Sequence changes in a minibinder against a cytochrome c domain-containing protein

The target is a cytochrome c domain-containing protein.

Target sequence: MINGTEVPPVADLIPENISEGEQLYMEYCASCHGINLEGALNWKIPLEDGTLPPPPQDNSGHTWHHSDAILQRIVLEGGAKLYGGTMPAFDDQLTQEQAAMILDYFKSQWGKDEREYQWWITVTENK

Starting binder sequence: GPTISVEELVDRLAPYAEGYMDREDLRHIIADYAAFEPKGRLTRAQARLAARDFFGYIEFRDR

A model of the two together, with the target as the first chain:
Amino acid sequence: MINGTEVPPVADLIPENISEGEQLYMEYCASCHGINLEGALNWKIPLEDGTLPPPPQDNSGHTWHHSDAILQRIVLEGGAKLYGGTMPAFDDQLTQEQAAMILDYFKSQWGKDEREYQWWITVTENK
Amino acid sequence: GPTISVEELVDRLAPYAEGYMDREDLRHIIADYAAFEPKGRLTRAQARLAARDFFGYIEFRDR
């Protein structure tokens, strides 16, 4: 229970979805976010033009601070335009289901605590 | 309805973030809630969601 809210146990990840998500990540994401999910060098520091470099997608970044809905939307619609919008939209190349498989791959790379916290955000966001 | 900038919400939350994350971490987290909005402003609903999630994180860390 977090913040007084009781939630169901964290759902198990499906190995087929993780494997498909990894393939999609390597095809569409890894060129910017790294083959080891490590993000760009000095990713916390804005570039000269004000844009934010690609962050890590493993537990060393901040992706697990956000719900599935927010993360899927960022993948499909792209990143923040105010910060230069360096993350392109993928909604004409990936389905919502494929975006969810990419997230399953990320979740497989997070620790138990990160996974539980992100699960809580996801299941309570629409209540 | 009223909106709030990323920096304004970060200013309000930063005192509670001491010992959990630095200000750059907090800013990056909050900015993602404004990812779809022009001019980096959060709607009232986005700001409430971001604050809710942030305090949920603090509670989770304190377990």

Every structure and binding outcome described here comes from computation, not from measurement.

Mutant 1. F36W/Y57W scores below the starting design, which remains the current lead. Binder F36, in a loop, rests against target R73 and I74. The larger tryptophan keeps R73, reaches target G78, G79, K81 and L82 and hydrogen-bonds to E77, but leaves I74. In helix 3, binder W57 meets target W64, H65 and Y117, just as the tyrosine does. Neither change is isolated, but touching more residues evidently does not guarantee a better result.

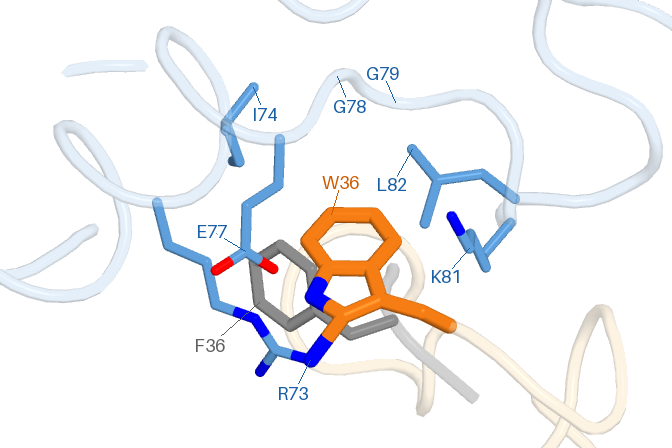
F36W near target R73, I74, E77 and L82, with the old side chain in gray, the new one in orange and target residues in blue. Each close-up shows one of several predicted models, with close polar atoms joined by dashes; the text goes by what most predictions agree on, which may be fewer bonds.

Mutant 2. V6M/Y57W is predicted to destabilize the complex severely, and the model finds no reliable placement for the binder. Binder V6, in helix 1, has no lasting contact with the target, so methionine might act by disturbing the binder's own packing. Y57W appears in both mutants so far, which casts suspicion on it without proving it responsible.

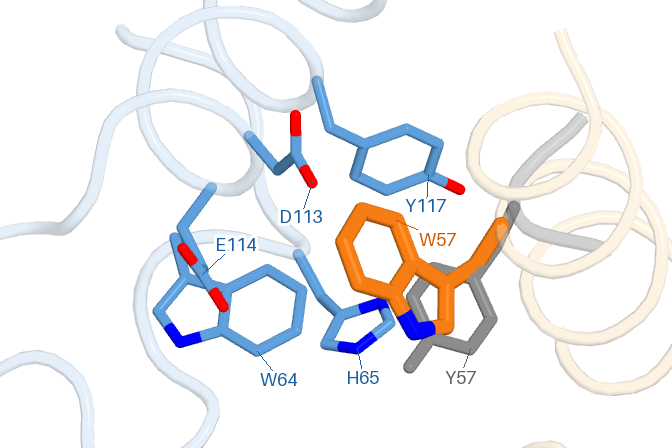
Y57W beside target W64, H65 and Y117.

Mutant 3. G40A/R52K/D53E is far less likely to bind, by the model, which cannot settle on a bound arrangement. In the current lead, loop residue G40 grazes target L82, while in helix 3 R52 hydrogen-bonds to target T124 and D53 lies against target I121. The changes preserve charge, but they alter loop flexibility, hydrogen-bonding geometry and reach, any of which could matter.

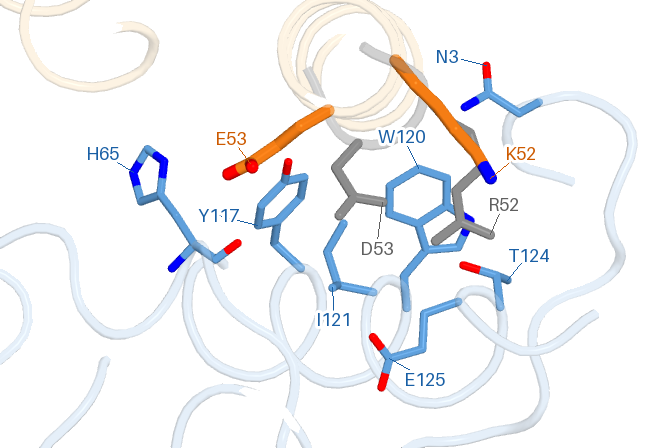
R52K and D53E with target Y117, W120, I121 and T124.

Mutant 4. With E37D/D53N, the modelled interface improves, and this mutant becomes the current lead. Binder D37 brushes target A80 from a loop position that had no steady contact. Binder N53, like the aspartate, sits against target I121 and hydrogen-bonds through its backbone to target Y117. Farther along helix 3, the backbones of G56 and F60 take over from E59 in bonding to target N3. Removing a charge beside a hydrophobic isoleucine, with little change in shape, may help, although the credit cannot be divided between the changes.

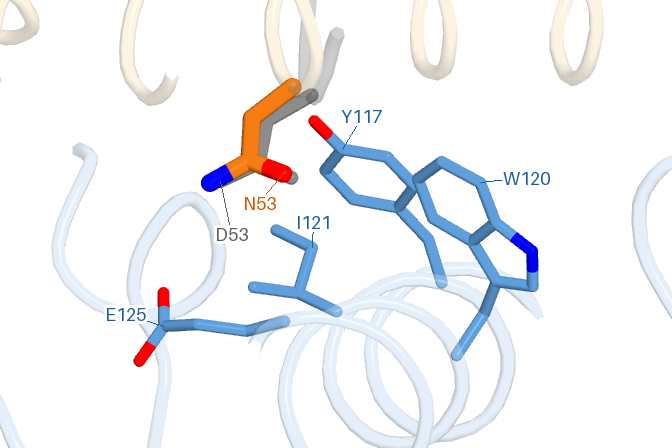
D53N among target Y117, W120, I121 and E125.

Mutant 5. L49Y is expected to reduce affinity and is set aside. Binder L49, in helix 3, leans on target E125, and tyrosine keeps that contact while adding a hydrogen bond to it. However, binder R52 loses its packing against target T124, and the hydrogen bonding to target N3 shifts back from binder G56 and F60 to E59. The bulky ring may nudge the helix enough to outweigh its new bond.

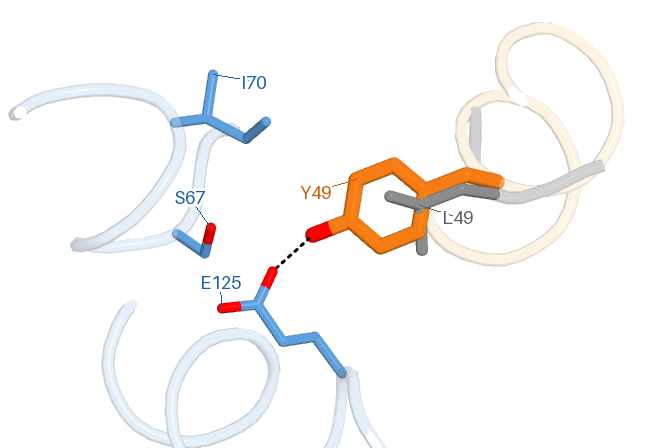
L49Y with target S67, I70 and E125.

Mutant 6. Q46Y is predicted to stabilize the complex and joins E37D/D53N in the current lead. Glutamine at this helix 3 position makes no persistent contact, whereas tyrosine lies against target I70 and hydrogen-bonds to target R73. A ring tipped with a hydroxyl plausibly suits this pairing of hydrophobic and charged neighbors. Binder Y33 also gains a hydrogen bond to target H66. Bonding to target N3 returns to binder E59 here too, so that shift alone is unlikely to explain mutant 5.

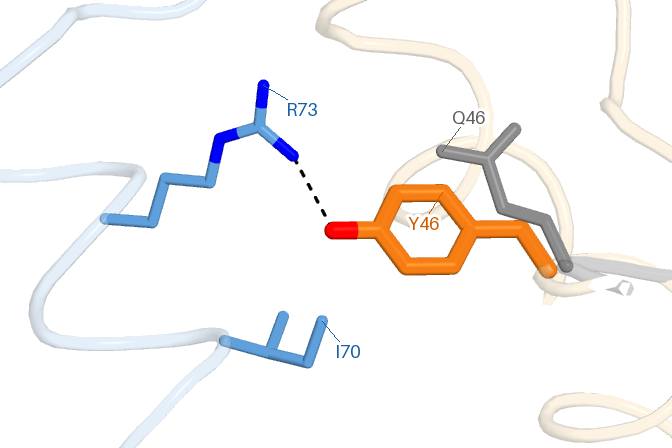
Q46Y next to target I70 and R73.

Mutant 7. D25E/E59D scores below the current lead. Binder D25, in helix 2, forms a salt bridge with target K44 and both touches and hydrogen-bonds to target H62. Glutamate carries the same charge yet holds none of these interactions. In helix 3, binder D59 preserves the contacts of E59 with target I2 and N3. The likelier cause is therefore D25E, whose extra methylene may put the carboxylate out of position.

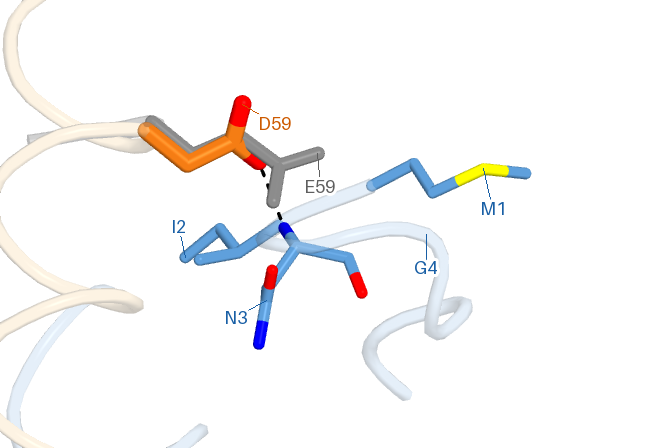
E59D alongside target M1, I2, N3 and G4.

Mutant 8. A35M/N53K/F60D is expected to reduce affinity sharply, and no dependable complex emerges. In the current lead, loop residue A35 skims target G79, A80 and L82, N53 contacts target I121, and F60 nestles among target I2, D113, E116 and Y117. Aspartate at binder position 60 would face acidic neighbors, while the longer methionine and lysine could crowd their sites. These possibilities cannot be separated here.

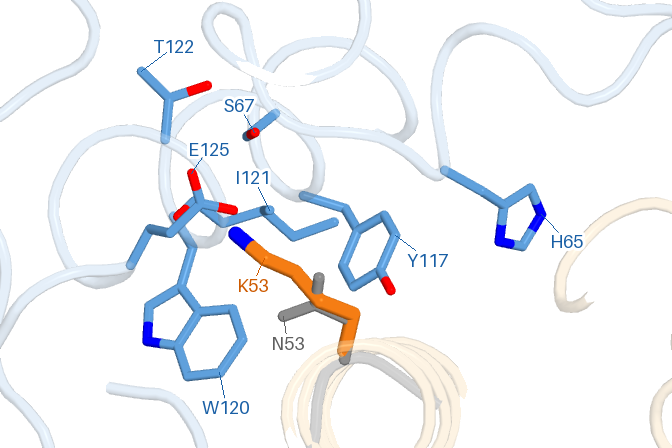
N53K overlaid on the current lead's pose, near target Y117, W120, I121 and E125.

Mutant 9. D25L/A31I/A35W leaves the binder much less likely to bind, by the model, with no convincing docked position. Leucine cannot reproduce the salt bridge and hydrogen bond that binder D25 makes with target K44 and H62. Binder A31 and A35 have little or no contact in the current lead, but that need not mean there is room for large side chains.

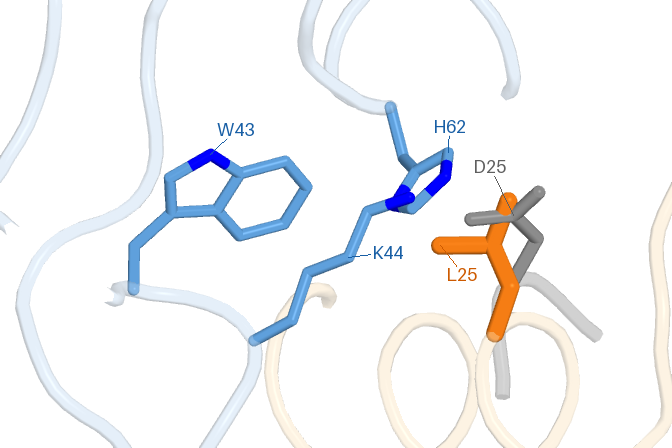
D25L superimposed on the current lead's pose, with target W43, K44 and H62.

Mutant 10. Y57T scores far below the current lead, and the binder's placement becomes uncertain. Binder Y57 extends from helix 3 into a cluster of rings formed by target W64, H65 and Y117. Short, branched threonine probably cannot fill that space, and it is also less favorable in a helix. Because this change stands alone, it marks position 57 as important to the predicted complex.

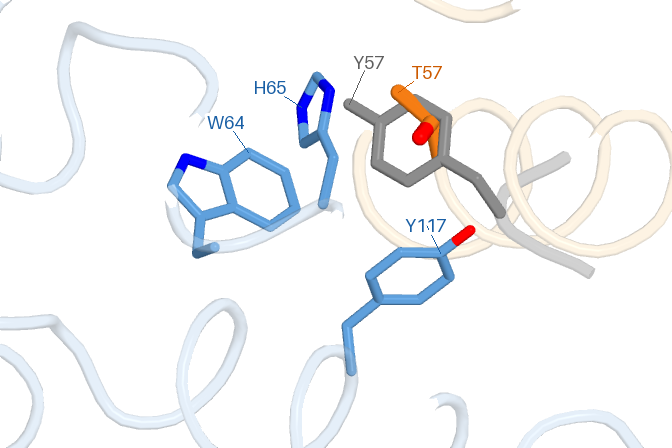
Y57T with target W64, H65 and Y117.

Mutant 11. I29S/R52Q/Y57E is predicted to destabilize the complex greatly, leaving no trustworthy binding mode. In the current lead, I29 in helix 2 contacts target H62 and H65, and R52 lies along target W120 and T124. Both replacements are shorter, and Y57E puts a charge where a ring met the target's aromatic cluster. Given mutant 10, losing Y57 might be enough, so little can be concluded about the other changes.

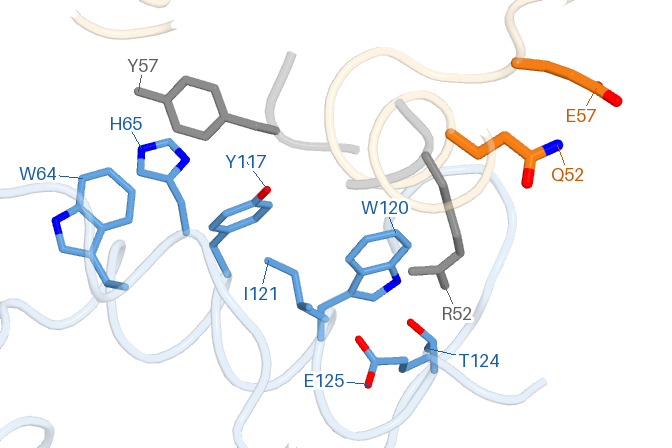
R52Q and Y57E overlaid on the current lead's pose, near target W64, H65, Y117, W120 and T124.

Mutant 12. D32I/G56A scores about level with the current lead and is not carried forward. In helix 2, isoleucine gives up the hydrogen bond from binder D32 to target H66, but still touches target H66 and I74 and adds I70. In helix 3, binder A56 settles against target W120, which glycine only brushes. Binder H28 also gains a hydrogen bond to target H62. These gains may roughly offset the lost bond.

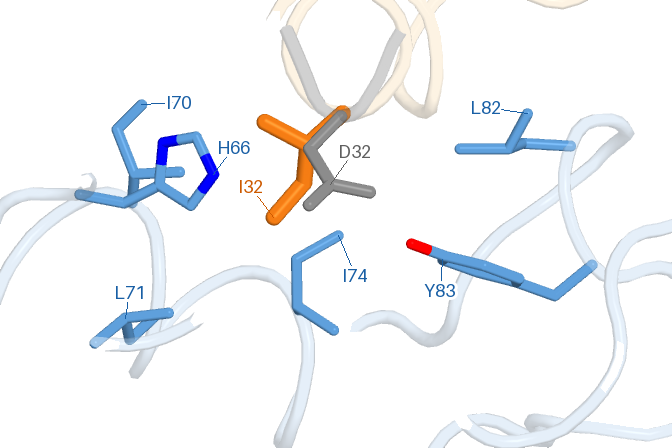
D32I among target H66, I70, I74 and Y83.

Mutant 13. With Y46D, the modelled interface deteriorates, so the tyrosine stays. Binder D46 retains neither the contact with target I70 nor the hydrogen bond to target R73. An acid might seem a natural partner for arginine, but no steady salt bridge forms. Together with the original glutamine, this suggests that the site calls for the reach and surface of a ring.

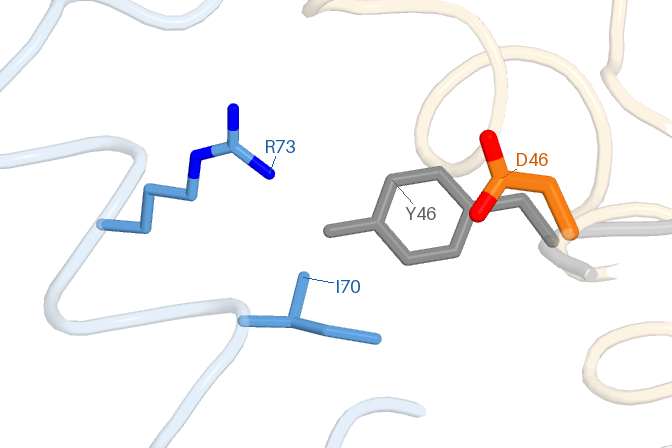
Y46D with target I70 and R73.

Mutant 14. H28M/E59D/F60M is expected to enhance affinity, and all three changes enter the current lead. In helix 2, binder M28 touches target W43, K44, L52 and H62, as histidine does. Binder D59 keeps its hold on target I2 and N3, while binder M60 retains target I2 and Y117 but leaves D113 and E116. Elsewhere, binder Y33 gains a hydrogen bond to the backbone of target H65, and binder Y46 loses contact with target I70. Flexible methionine may fit the hydrophobic surfaces more closely, but the contacts do not clearly explain the gain or single out one change.

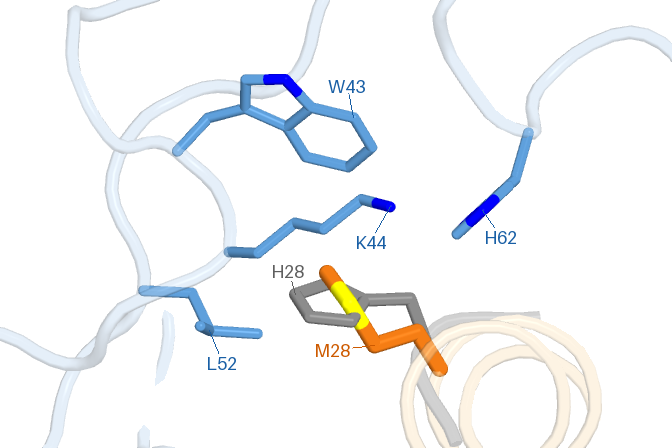
H28M beside target W43, K44, L52 and H62.

Mutant 15. Y33T makes the modelled interface deteriorate markedly. Binder Y33, in helix 2, rests on target H66 and I70 and bonds to the backbone of target H65, whereas threonine makes no lasting contact. The binder shifts: its D25 and I29 lose target H62, and its D32 bonds to target H62 and H65. The tyrosine thus appears to help hold helix 2 in register.

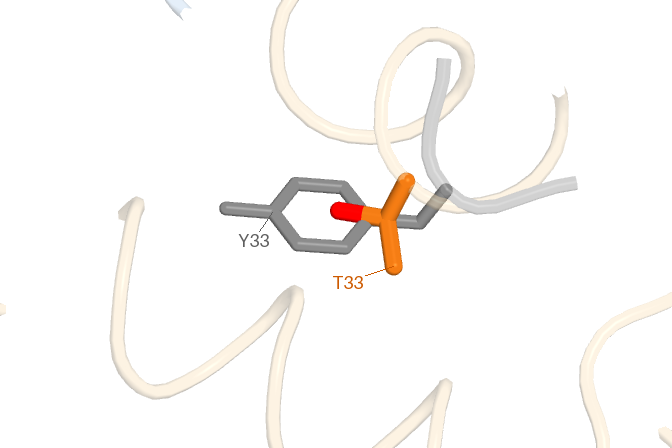
Y33T with the earlier binder laid onto the mutant's pose, and no target residue near enough to draw.

Mutant 16. I29H is predicted to destabilize the complex strongly, so the current lead stands. Binder I29 contacts target H62 and H65, but histidine keeps only H65. Binder D25 also loses target H62, which bonds instead to binder D32, and binder Y57 loses target H65. A flat, polar ring in place of a branched hydrocarbon seems to disturb contacts made by both helices.

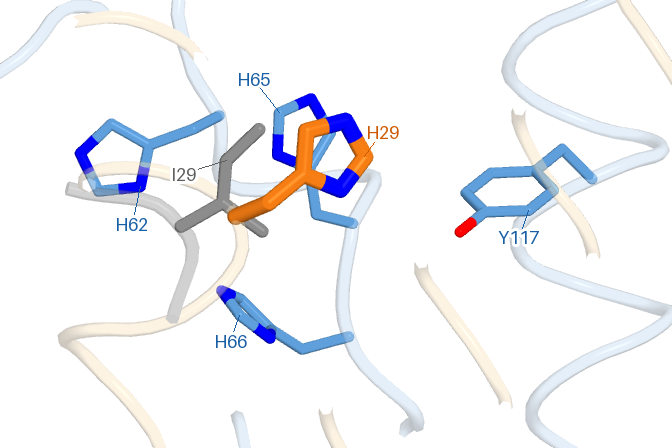
I29H near target H62, H65, H66 and Y117.

The best design overall is mutant 14, which carries H28M/E37D/Q46Y/D53N/E59D/F60M. It scores far above the starting design, and its interface is predicted with confidence.

Final binder sequence: GPTISVEELVDRLAPYAEGYMDREDLRMIIADYAAFDPKGRLTRAYARLAARNFFGYIDMRDR

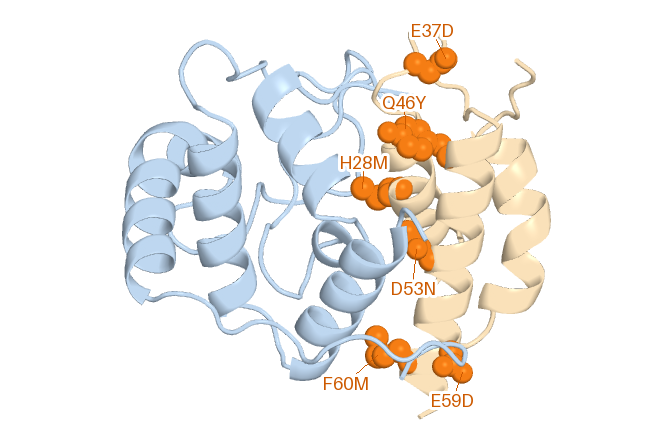
The whole final complex, with the target in pale blue, the binder in pale orange and side chains that differ from the start as orange spheres.

The predictions favor a binder whose helices 2 and 3 meet around target H62, H65 and H66. Single changes give the firmest guidance: an aliphatic isoleucine at binder position 29, and tyrosines at 33 for target H66 and I70, at 57 for target W64, H65 and Y117, and at 46 to reach target R73. Combined changes suggest a short acid at binder position 25 for target K44 and H62, a compact neutral amide at 53, and flexible hydrophobic side chains at 28 and 60. Binder F36, L49, R52 and R63 complete the interface, with R63 pairing with target D113 and E116, while binder positions 32 and 59 appear more tolerant.

The predictions disfavor replacing those tyrosines with small polar residues, putting a polar side chain at binder position 29, lengthening or removing the acid at 25, and enlarging L49 to tyrosine. An added contact is worth keeping only if the modelled interface as a whole benefits.